Mutating an antibody against a nucleotidyltransferase

The binder, an antibody Fv, covers a surface of the target nucleotidyltransferase made up of a helical face, neighbouring strands and adjoining loops. Exposed hydrophobic side chains lie there among acidic and basic ones. All structures and outcomes here come from a structure prediction model, and real binding may differ.

Target sequence: MDEIGKIVSGFDYVSAAYVFGSYVHNDDFNDIDAALVISKELNPYTSFKFEMVVARELERRIKPRFEFDVKILNHSPIEFQYEVLKDGEAVFLRDRDHLCKLSLC

Starting antibody: VH: EVQLVESGGGLVQPGGSLRLSCAASGFTFDDLVLSWVRQAPGKGLEWVASINLDYGTTDYADSVKGRFTISADTSKNTAYLQMNSLRAEDTAVYYCARHKRFMYTLALWGQGTLVTVSS VL: DIQMTQSPSSLSASVGDRVTITCRASQDVEFRVAWYQQKPGKAPKLLIYSADLRKSGVPSRFSGSGSGTDFTLTISSLQPEDFATYYCQQSESYPWTFGQGTKVEIK

A model of the two together, with the target as the first chain:
Amino acid sequence: MDEIGKIVSGFDYVSAAYVFGSYVHNDDFNDIDAALVISKELNPYTSFKFEMVVARELERRIKPRFEFDVKILNHSPIEFQYEVLKDGEAVFLRDRDHLCKLSLC
Amino acid sequence: EVQLVESGGGLVQPGGSLRLSCAASGFTFDDLVLSWVRQAPGKGLEWVASINLDYGTTDYADSVKGRFTISADTSKNTAYLQMNSLRAEDTAVYYCARHKRFMYTLALWGQGTLVTVSS
Amino acid sequence: DIQMTQSPSSLSASVGDRVTITCRASQDVEFRVAWYQQKPGKAPKLLIYSADLRKSGVPSRFSGSGSGTDFTLTISSLQPEDFATYYCQQSESYPWTFGQGTKVEIK
């Protein structure tokens, strides 16, 4: 948990990060779901590349090795945003106003 | 039960066209990647094409680029492979498979559908 | 493109034997290698991902190891149901590539 936040803090555009979903017991792939709130508008191509870069950095640096599914929250469906904020665990907060960016989306 | 089912294979003459379907059940098409992988008789596995269902981006093997088109209809939970200008070397069992967006490891496979390209 | 070279192309072994299959990548793929089992007339089945992580439901006699360019699949005690062809696959970059396969025959 704390290592996830430390690694994510190295990406300047990340305003907040959450861990959520089925990180609980019995995952077949030892995977962790993470959501990012970002401070910059990205198109679909650059969003996917950024998500992949963050996911692969987490896989490289975190022991034991986990696979990460990383999603940018800013323009995700509102139900998904709600689930992450309600049930997720914040692991990094750079900007206290990151929720304002979600509400504008 | 989670599964993928391919259909649309058959016998076609060189230069012809076929459309393969891959129907999903037990899960919805959302933030996944669907891929087509083929296996010529008695040969190994060859990746053919992928579609990222989240962003809609596609990738193709050089051997099929320009001739094959991968697509998906999320309302029907079905992916497609449109195969044009078929050649004898396209003869294979075509599998559809699912994986997570960044892993590219194929955890769920369909049963395959045979495509035979012959005069 | 990243080429995956498997060795051996085939082998025969007895029930209970330790079997080792190797796979070499033409470029560094870190730990992004998967291993599949395929039986005649069936689709491939994922055994190992990320070089050494066993998929749920795969017997513990299957294990993977390696990093960088050299990878190994090991079956610690071969069983009759392990008669199959095994493929490695790199998951580092497109185009994804598979090894040519290793056919395991039970004596």
């Amino acid at each position: 948990m704390d290592e996830i936040g430390k690694i994510v803090s190295g990406f300047d555009y990340v305003s907040a990060a959450y861990v959520f979903g089925s990180y609980v017991h019995n995952d077949d792939f030892n995977d962790i779901d993470a959501a990012l709130v970002i401070s910059k508008e990205l198109n679909p191509y650059t969003s996917f590349k950024f998500e992949m870069v963050v996911a692969r950095e987490l896989e490289r640096r975190i022991k034991p090795r986990f696979e990460f599914d990383v999603k940018i929250l800013n323009h995700s469906p509102i139900e998904f945003q709600y689930e992450v904020l309600k049930d997720g665990e914040a692991v990094f907060l750079r900007d206290r106003d990151h929720l304002c960016k979600l509400s504008l989306c | 039960e989670v599964q993928l089912v391919e259909s649309g294979g058959g016998l076609v003459q060189p230069g012809g066209s076929l459309r393969l379907s891959c129907a999903a059940s037990g899960f919805t098409f959302d933030d996944l990647v669907l891929s087509w992988v083929r296996q010529a008789p008695g040969k190994g596995l060859e990746w053919v094409a992928s579609i990222n269902l989240d962003y809609g981006t596609t990738d193709y093997a050089d051997s099929v680029k320009g001739r094959f088109t991968i697509s998906a209809d999320t309302s029907k939970n079905t992916a497609y492979l449109q195969m044009n200008s078929l050649r004898a070397e396209d003869t294979a069992v075509y599998y559809c498979a699912r994986h997570k967006r960044f892993m590219y490891t194929l955890a769920l496979w369909g049963q395959g559908t045979l495509v035979t390209v012959s005069s | 493109d990243i080429q995956m070279t498997q060795s051996p192309s085939s082998l025969s072994a007895s029930v209970g034997d330790r079997v080792t299959i190797t796979c070499r990548a033409s470029q560094d793929v870190e730990f992004r290698v998967a291993w599949y089992q395929q039986k005649p007339g069936k689709a491939p089945k994922l055994l190992i991902y990320s070089a050494d992580l066993r998929k749920s439901g795969v017997p513990s006699r299957f294990s993977g190891s390696g990093s960088g360019t050299d990878f190994t699949l090991t079956i610690s005690s071969l069983q009759p149901e392990d008669f199959a062809t095994y493929y490695c696959q790199q998951s580092e970059s497109y185009p994804w590539t598979f090894g040519q396969g290793t056919k395991v025959e039970i004596k």

Numbering runs sequentially along each chain. Antibody residues are marked VH or VL, and unmarked residues belong to the target. Each step mutates the reference, the best design so far, and is compared with it. The starting antibody is the first reference.

Problem: What happens with VH R101G + VL E30D?

Solution: The variant is a poorer predicted binder and cannot be placed reliably on the target. In the reference, VH Arg101 in CDR-H3 lies against Phe48 and Lys71, forms salt bridges with Glu51 and Asp69, and hydrogen-bonds to the Val70 backbone. Glycine has no side chain to do this, which probably matters more than shortening VL Glu30, a residue that only grazes Arg60.

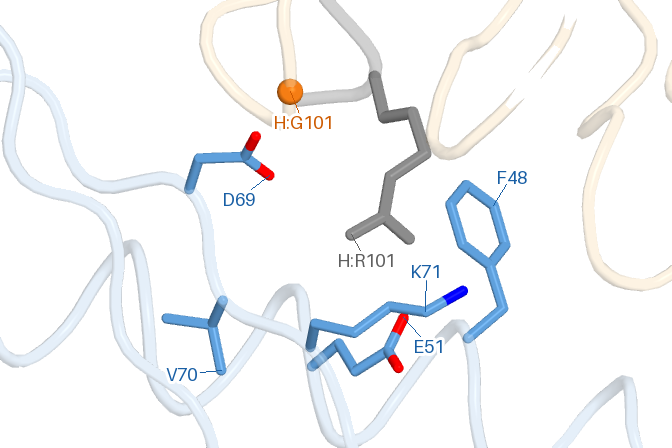
VH R101G near Phe48, Glu51 and Asp69, with the old side chain gray, the new one orange and target residues blue. The close-ups each come from a single predicted structure, whose polar contacts are dashed; the discussion ignores those that don't recur across predictions.

Problem: How does VH K100N + VL F31K fare?

Solution: The predicted effect is negative, and the binding position is again uncertain. VH Lys100 pairs with the target's Asp31, a salt bridge that neutral asparagine cannot make. VL Phe31 in CDR-L1 rests against Glu59 and Arg65, where lysine would bring positive charge near an arginine. Either mutation could be responsible.

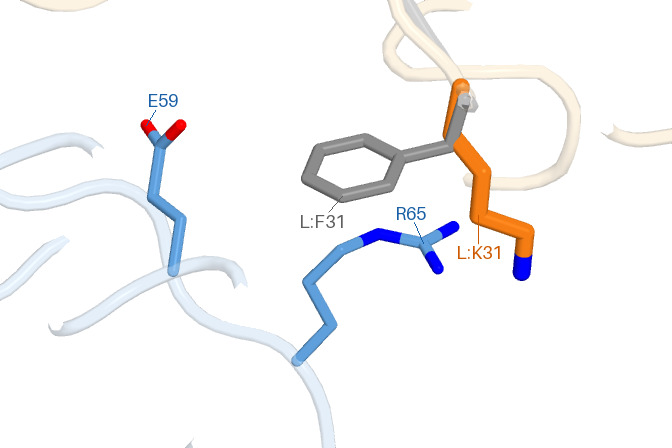
VL F31K laid onto the earlier design's pose, with Glu59 and Arg65.

Problem: What do VH T57I + M103R do?

Solution: They give a better predicted binder, which becomes the reference. VH Thr57 in CDR-H2 has no lasting contact, whereas isoleucine meets the hydrophobic rings of Tyr45 and Phe48. VH Met103 touches Phe29 and Glu67; arginine forms salt bridges with Glu59 and Glu67 and a hydrogen bond to the Phe68 backbone. VH Lys100 also gains Glu67, while VL Arg32 loses Glu59. Both mutations suit their surroundings, and their shares cannot be separated.

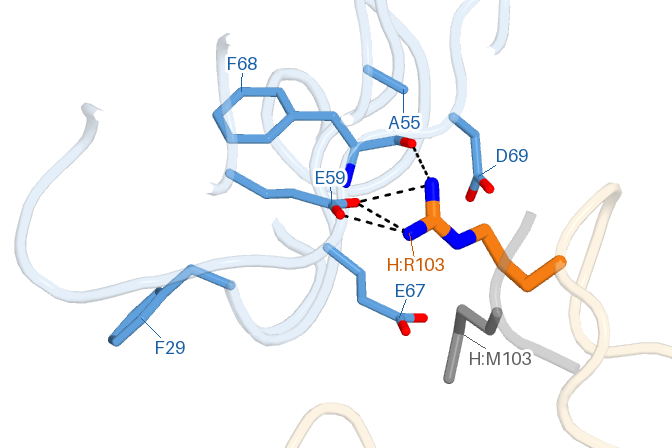
VH M103R with Phe29, Glu59, Glu67 and Phe68.

Problem: What comes of VH Y104R + VL F31R?

Solution: This is a poorer predicted binder. VH Tyr104 gives up contact with Phe48, and its replacement sits near Arg56. VL Arg31 touches Arg65 as the phenylalanine does, but adds a like charge. VH Arg103 also loses Glu59 and the Phe68 backbone. Repulsion from the target's arginines is a plausible cause.

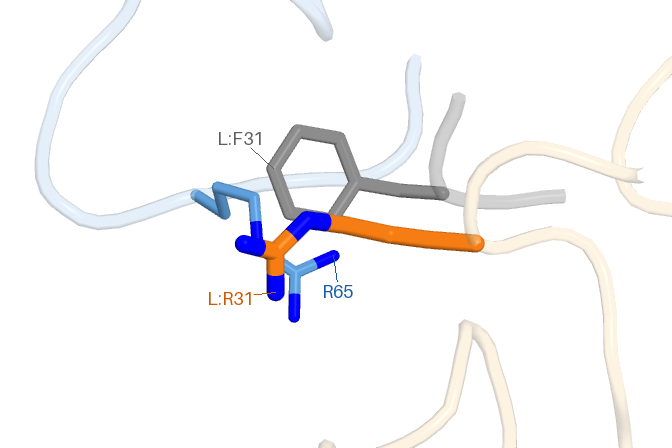
VL F31R beside Arg65.

Problem: What is the effect of VH D54K + T58I?

Solution: The predicted effect is strongly positive, and both mutations are carried forward. VH Asp54, close to the like-charged Glu51 in the starting design, pairs with Lys71 in the reference. Lysine pairs with Glu51 instead. VH Arg101 gains a salt bridge with Asp27, and VH Arg103 reaches Met52. Neither residue at VH 58 holds a contact, so the charge reversal is the likelier explanation, though it is not tested alone.

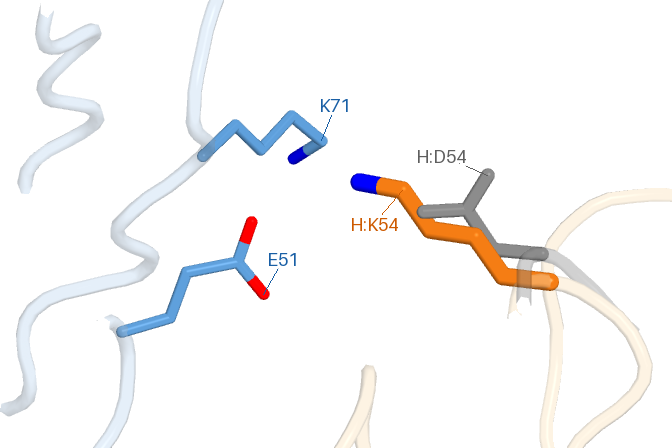
VH D54K with Glu51 and Lys71.

Problem: How does the design respond to VH R103Y + VL R32Y?

Solution: It becomes a much poorer predicted binder, and its pose moves. VH Tyr103 hydrogen-bonds to Glu59 and the Phe68 backbone but cannot replace the salt bridges with Glu59 and Glu67. VL Tyr32 removes a like charge beside Arg56 and adds contact with Met52, while VH Ile57 loses Tyr45. The acidic pair seems to prefer a positive partner, although either mutation may contribute.

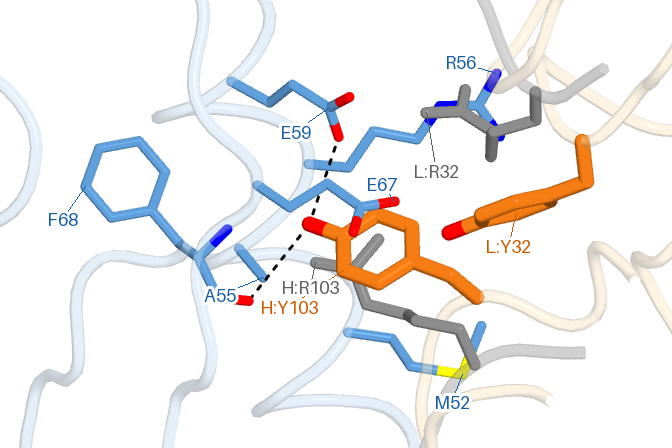
VH R103Y + VL R32Y with Met52, Arg56, Glu59, Glu67 and Phe68.

Problem: Where do VL F31L + S50A lead?

Solution: They lead to a poorer predicted binder. VL Leu31 still touches Arg65. In CDR-L2, VL Ala50 keeps the backbone hydrogen bond to Arg65 and the contact with Glu67, but lacks the hydroxyl through which serine also bonds to Arg65. That loss, or the loss of a flat ring against the arginine, may explain the result.

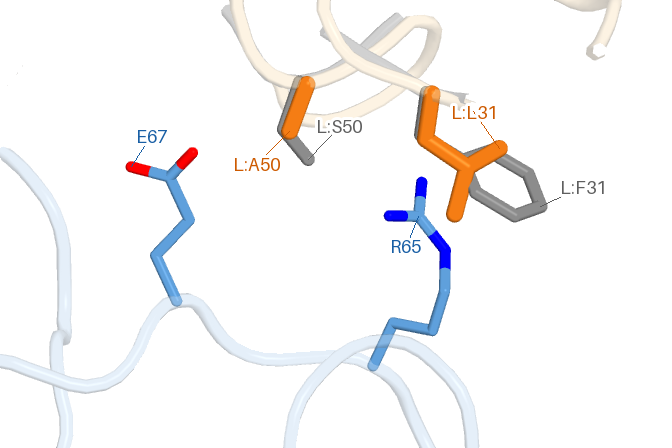
VL F31L + S50A with Arg65 and Glu67.

Problem: What follows from VH Y55K + VL K55W?

Solution: The predicted effect is negative. VH Tyr55 nestles against Pro44, Ser47, Phe48 and Glu51, hydrogen-bonding to the last. Lysine keeps Pro44, bonds to Ser47 and forms a salt bridge with Glu51, but leaves Phe48. VL Trp55 lacks the lysine's contact with Phe29, which VH Lys100 and VH Ala107 also lose. The new charge pair apparently does not repay the lost packing.

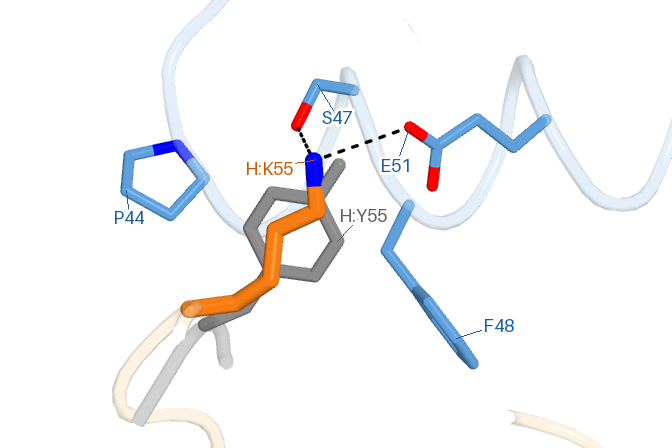
VH Y55K with Pro44, Ser47, Phe48 and Glu51.

Problem: What does the model make of VL L53V + S56I?

Solution: It rates the variant a poorer predicted binder. VL Leu53 brushes Arg65, Phe66 and Glu67, and the shorter valine falls away from them. VL Ile56 touches Asp28 as serine does, but puts a hydrophobic group beside an acid. VL Ser50 trades a hydrogen bond to Arg65 for one to Glu67. These modest changes do not clearly explain the outcome.

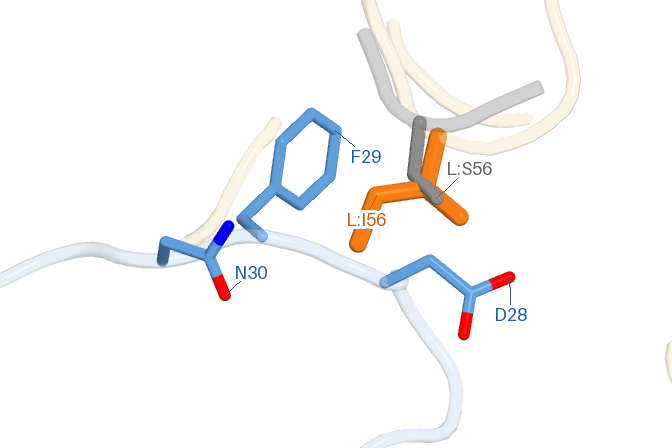
VL S56I with Asp28, Phe29 and Asn30.

Problem: How do VL E92D + W96L in CDR-L3 perform?

Solution: The predicted effect is positive, making this the new reference. VL Asp92 keeps the glutamate's salt bridge and backbone hydrogen bond with Arg56, and neither residue at VL 96 holds a target contact. VH Tyr104 gains Met52, but VH Arg103 loses its salt bridge with Glu67, and VH Arg101 and VH Arg103 approach Lys71 and Arg56 respectively, both like charges. The contacts leave the improvement unexplained.

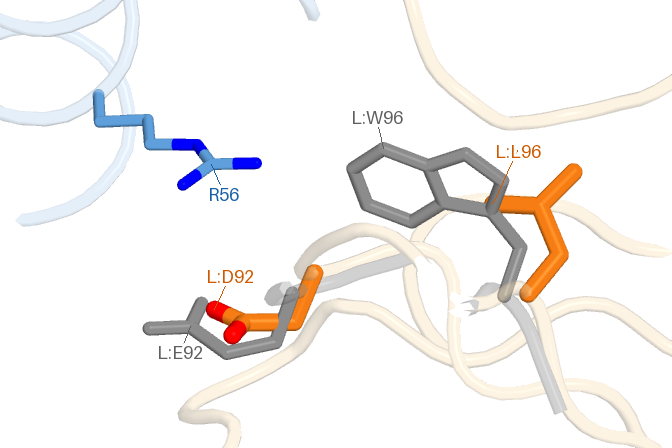
VL E92D + W96L with Arg56.

Problem: What results from VL E30D + F31G?

Solution: A much poorer predicted binder results. VL Asp30 turns a glancing contact with Arg60 into a salt bridge, but VL Gly31 leaves Arg65 without its aromatic partner. Across the interface, VH Lys54 and VH Tyr55 lose contacts with Glu51. Removing the ring and making the loop more flexible may unsettle the fit.

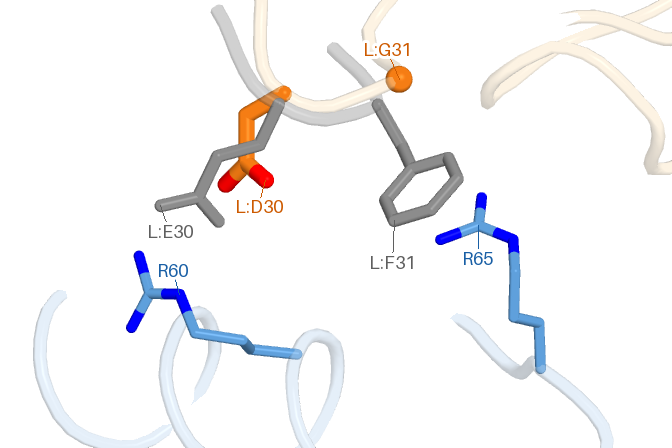
VL E30D + F31G with Arg60 and Arg65.

Problem: What about VL E30D + R54L?

Solution: The predicted effect is neutral, and the reference stands. VL Asp30 only skims Arg60, like the glutamate, and VL 54 stays clear of the target with either residue. Since E30D is tolerated here, F31G is the likelier cause of the previous drop.

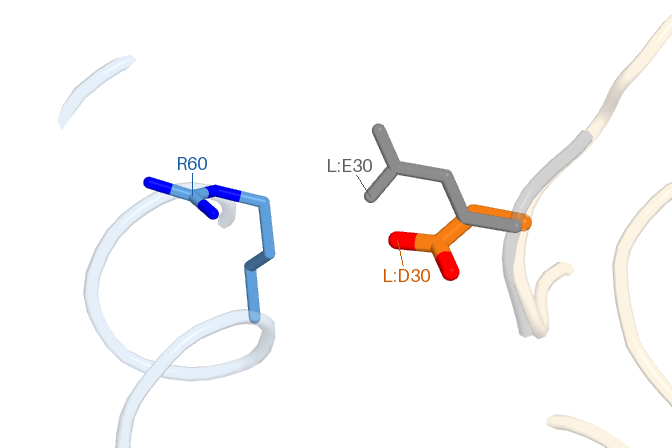
VL E30D near Arg60.

Problem: What is the outcome of VH F29I + G56E?

Solution: The variant is a comparable predicted binder and is not kept. Neither position engages the target before or after. The salt bridge from VH Lys54 to Glu51 disappears without evident cost, a warning against crediting that bridge alone for the earlier gain.

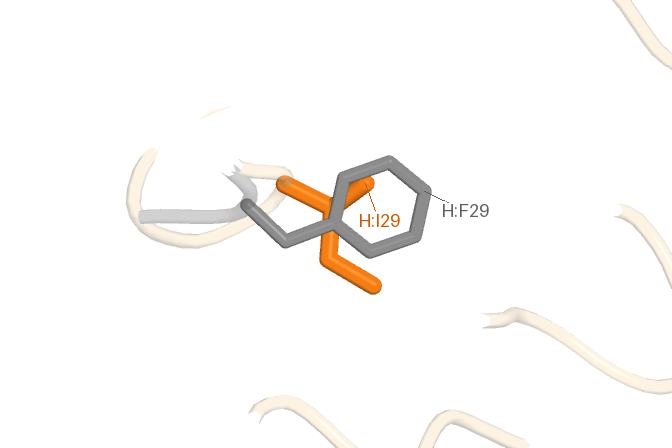
VH F29I, with no target residue close enough to draw.

Problem: How does VL E30D + S93E compare?

Solution: Predicted binding is essentially unchanged, so the reference remains. VL Asp30 drifts out of touch with Arg60, and VL 93 finds no partner as serine or glutamate. Both positions appear peripheral.

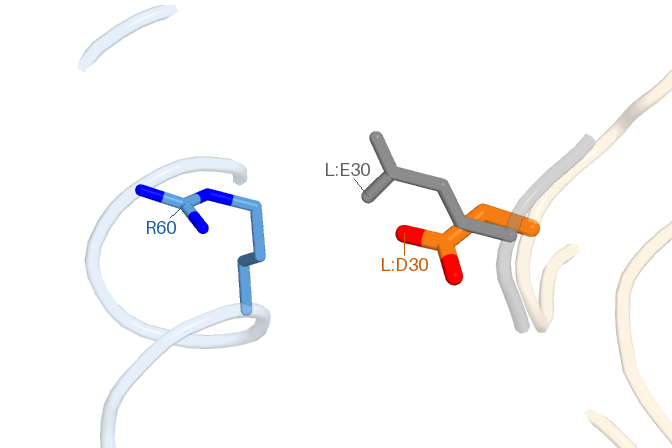
VL E30D with Arg60.

Problem: What happens with VH R101Y + VL D92T?

Solution: The predicted effect is strongly negative. VH Arg101 now forms salt bridges with Asp33 and Asp69, whereas tyrosine merely leans on Asp69. VL Thr92 loses both the salt bridge and the backbone hydrogen bond with Arg56, although VL Glu30 picks up that arginine. Each mutation removes a matching charge, and both may matter.

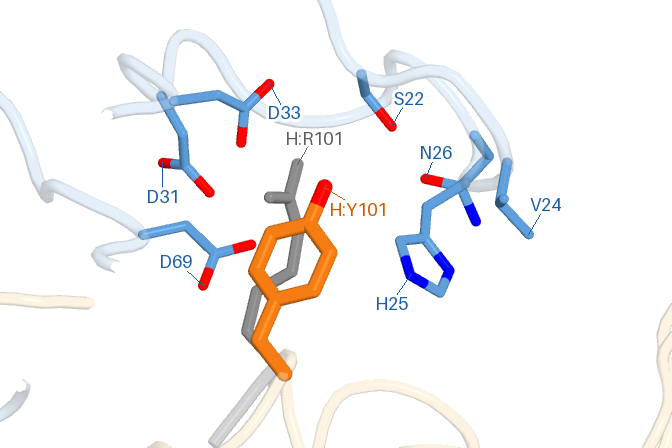
VH R101Y with the target's Asp31, Asp33 and Asp69.

Problem: What do VH K100V + VL S56G bring?

Solution: They make a poorer predicted binder. VH Val100 retains contact with Phe29 but not the lysine's salt bridges with Asp31 and Glu67. VL Gly56 keeps the backbone hydrogen bond with Asp28 but no longer lies against it. The missing charge is the more probable cause, in keeping with the K100N step.

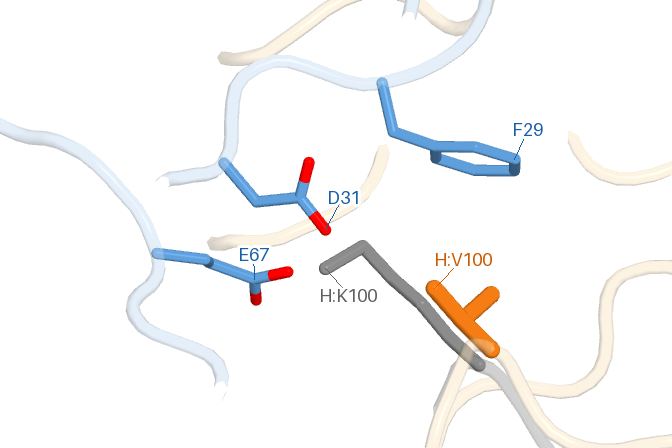
VH K100V with the target's Phe29, Asp31 and Glu67.

Problem: How does VH K100F + R101L turn out?

Solution: It is a far poorer predicted binder. VH Phe100 touches Glu67 and VH Leu101 touches Asp69, but the salt bridges from both positions vanish. Phe29 also loses VH Ala107, VL Leu46 and VL Tyr49. Hydrophobic side chains seem ill suited to this acidic patch.

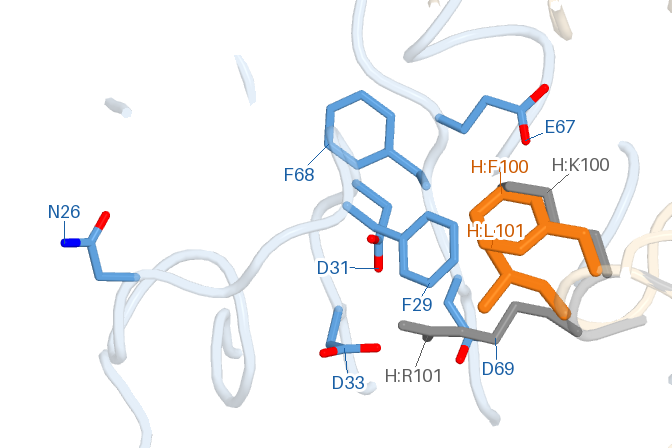
VH K100F + R101L with the target's Phe29, Asp31, Asp33, Glu67 and Asp69.

The best design carries VH D54K + T57I + T58I + M103R and VL E92D + W96L. It is a much better predicted binder than the start, with a confidently modelled interface.

Final antibody: VH: EVQLVESGGGLVQPGGSLRLSCAASGFTFDDLVLSWVRQAPGKGLEWVASINLKYGIIDYADSVKGRFTISADTSKNTAYLQMNSLRAEDTAVYYCARHKRFRYTLALWGQGTLVTVSS VL: DIQMTQSPSSLSASVGDRVTITCRASQDVEFRVAWYQQKPGKAPKLLIYSADLRKSGVPSRFSGSGSGTDFTLTISSLQPEDFATYYCQQSDSYPLTFGQGTKVEIK

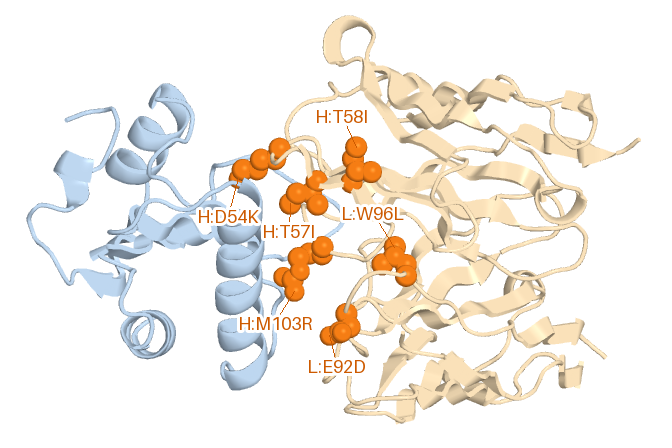
The final complex, with the target pale blue, the binder pale orange and side chains that differ from the start as orange spheres.

The predictions favor a positively charged CDR-H3 facing the target's acids: VH Lys100 at Asp31 and Glu67, VH Arg101 at Asp33 and Asp69, and VH Arg103 at Glu59. On the helical face, they favor aromatic VH Tyr55 and hydrophobic VH Ile57 around Phe48, with VH Lys54 near Glu51 and VH Tyr104 against Met52. The target's arginines suit acidic, aromatic or hydrogen-bonding partners: VL Asp92 for Arg56, and VL Phe31, Ser50 and Asp52 for Arg65. Phe29 is best kept enclosed by VH Ala107 and VL Leu46, Tyr49 and Lys55.

Because mutations come in pairs, these preferences are inferences. The predictions argue against neutralizing the CDR-H3 charges, adding positive residues beside Arg56 or Arg65, and replacing the rings at VH 55 and VL 31.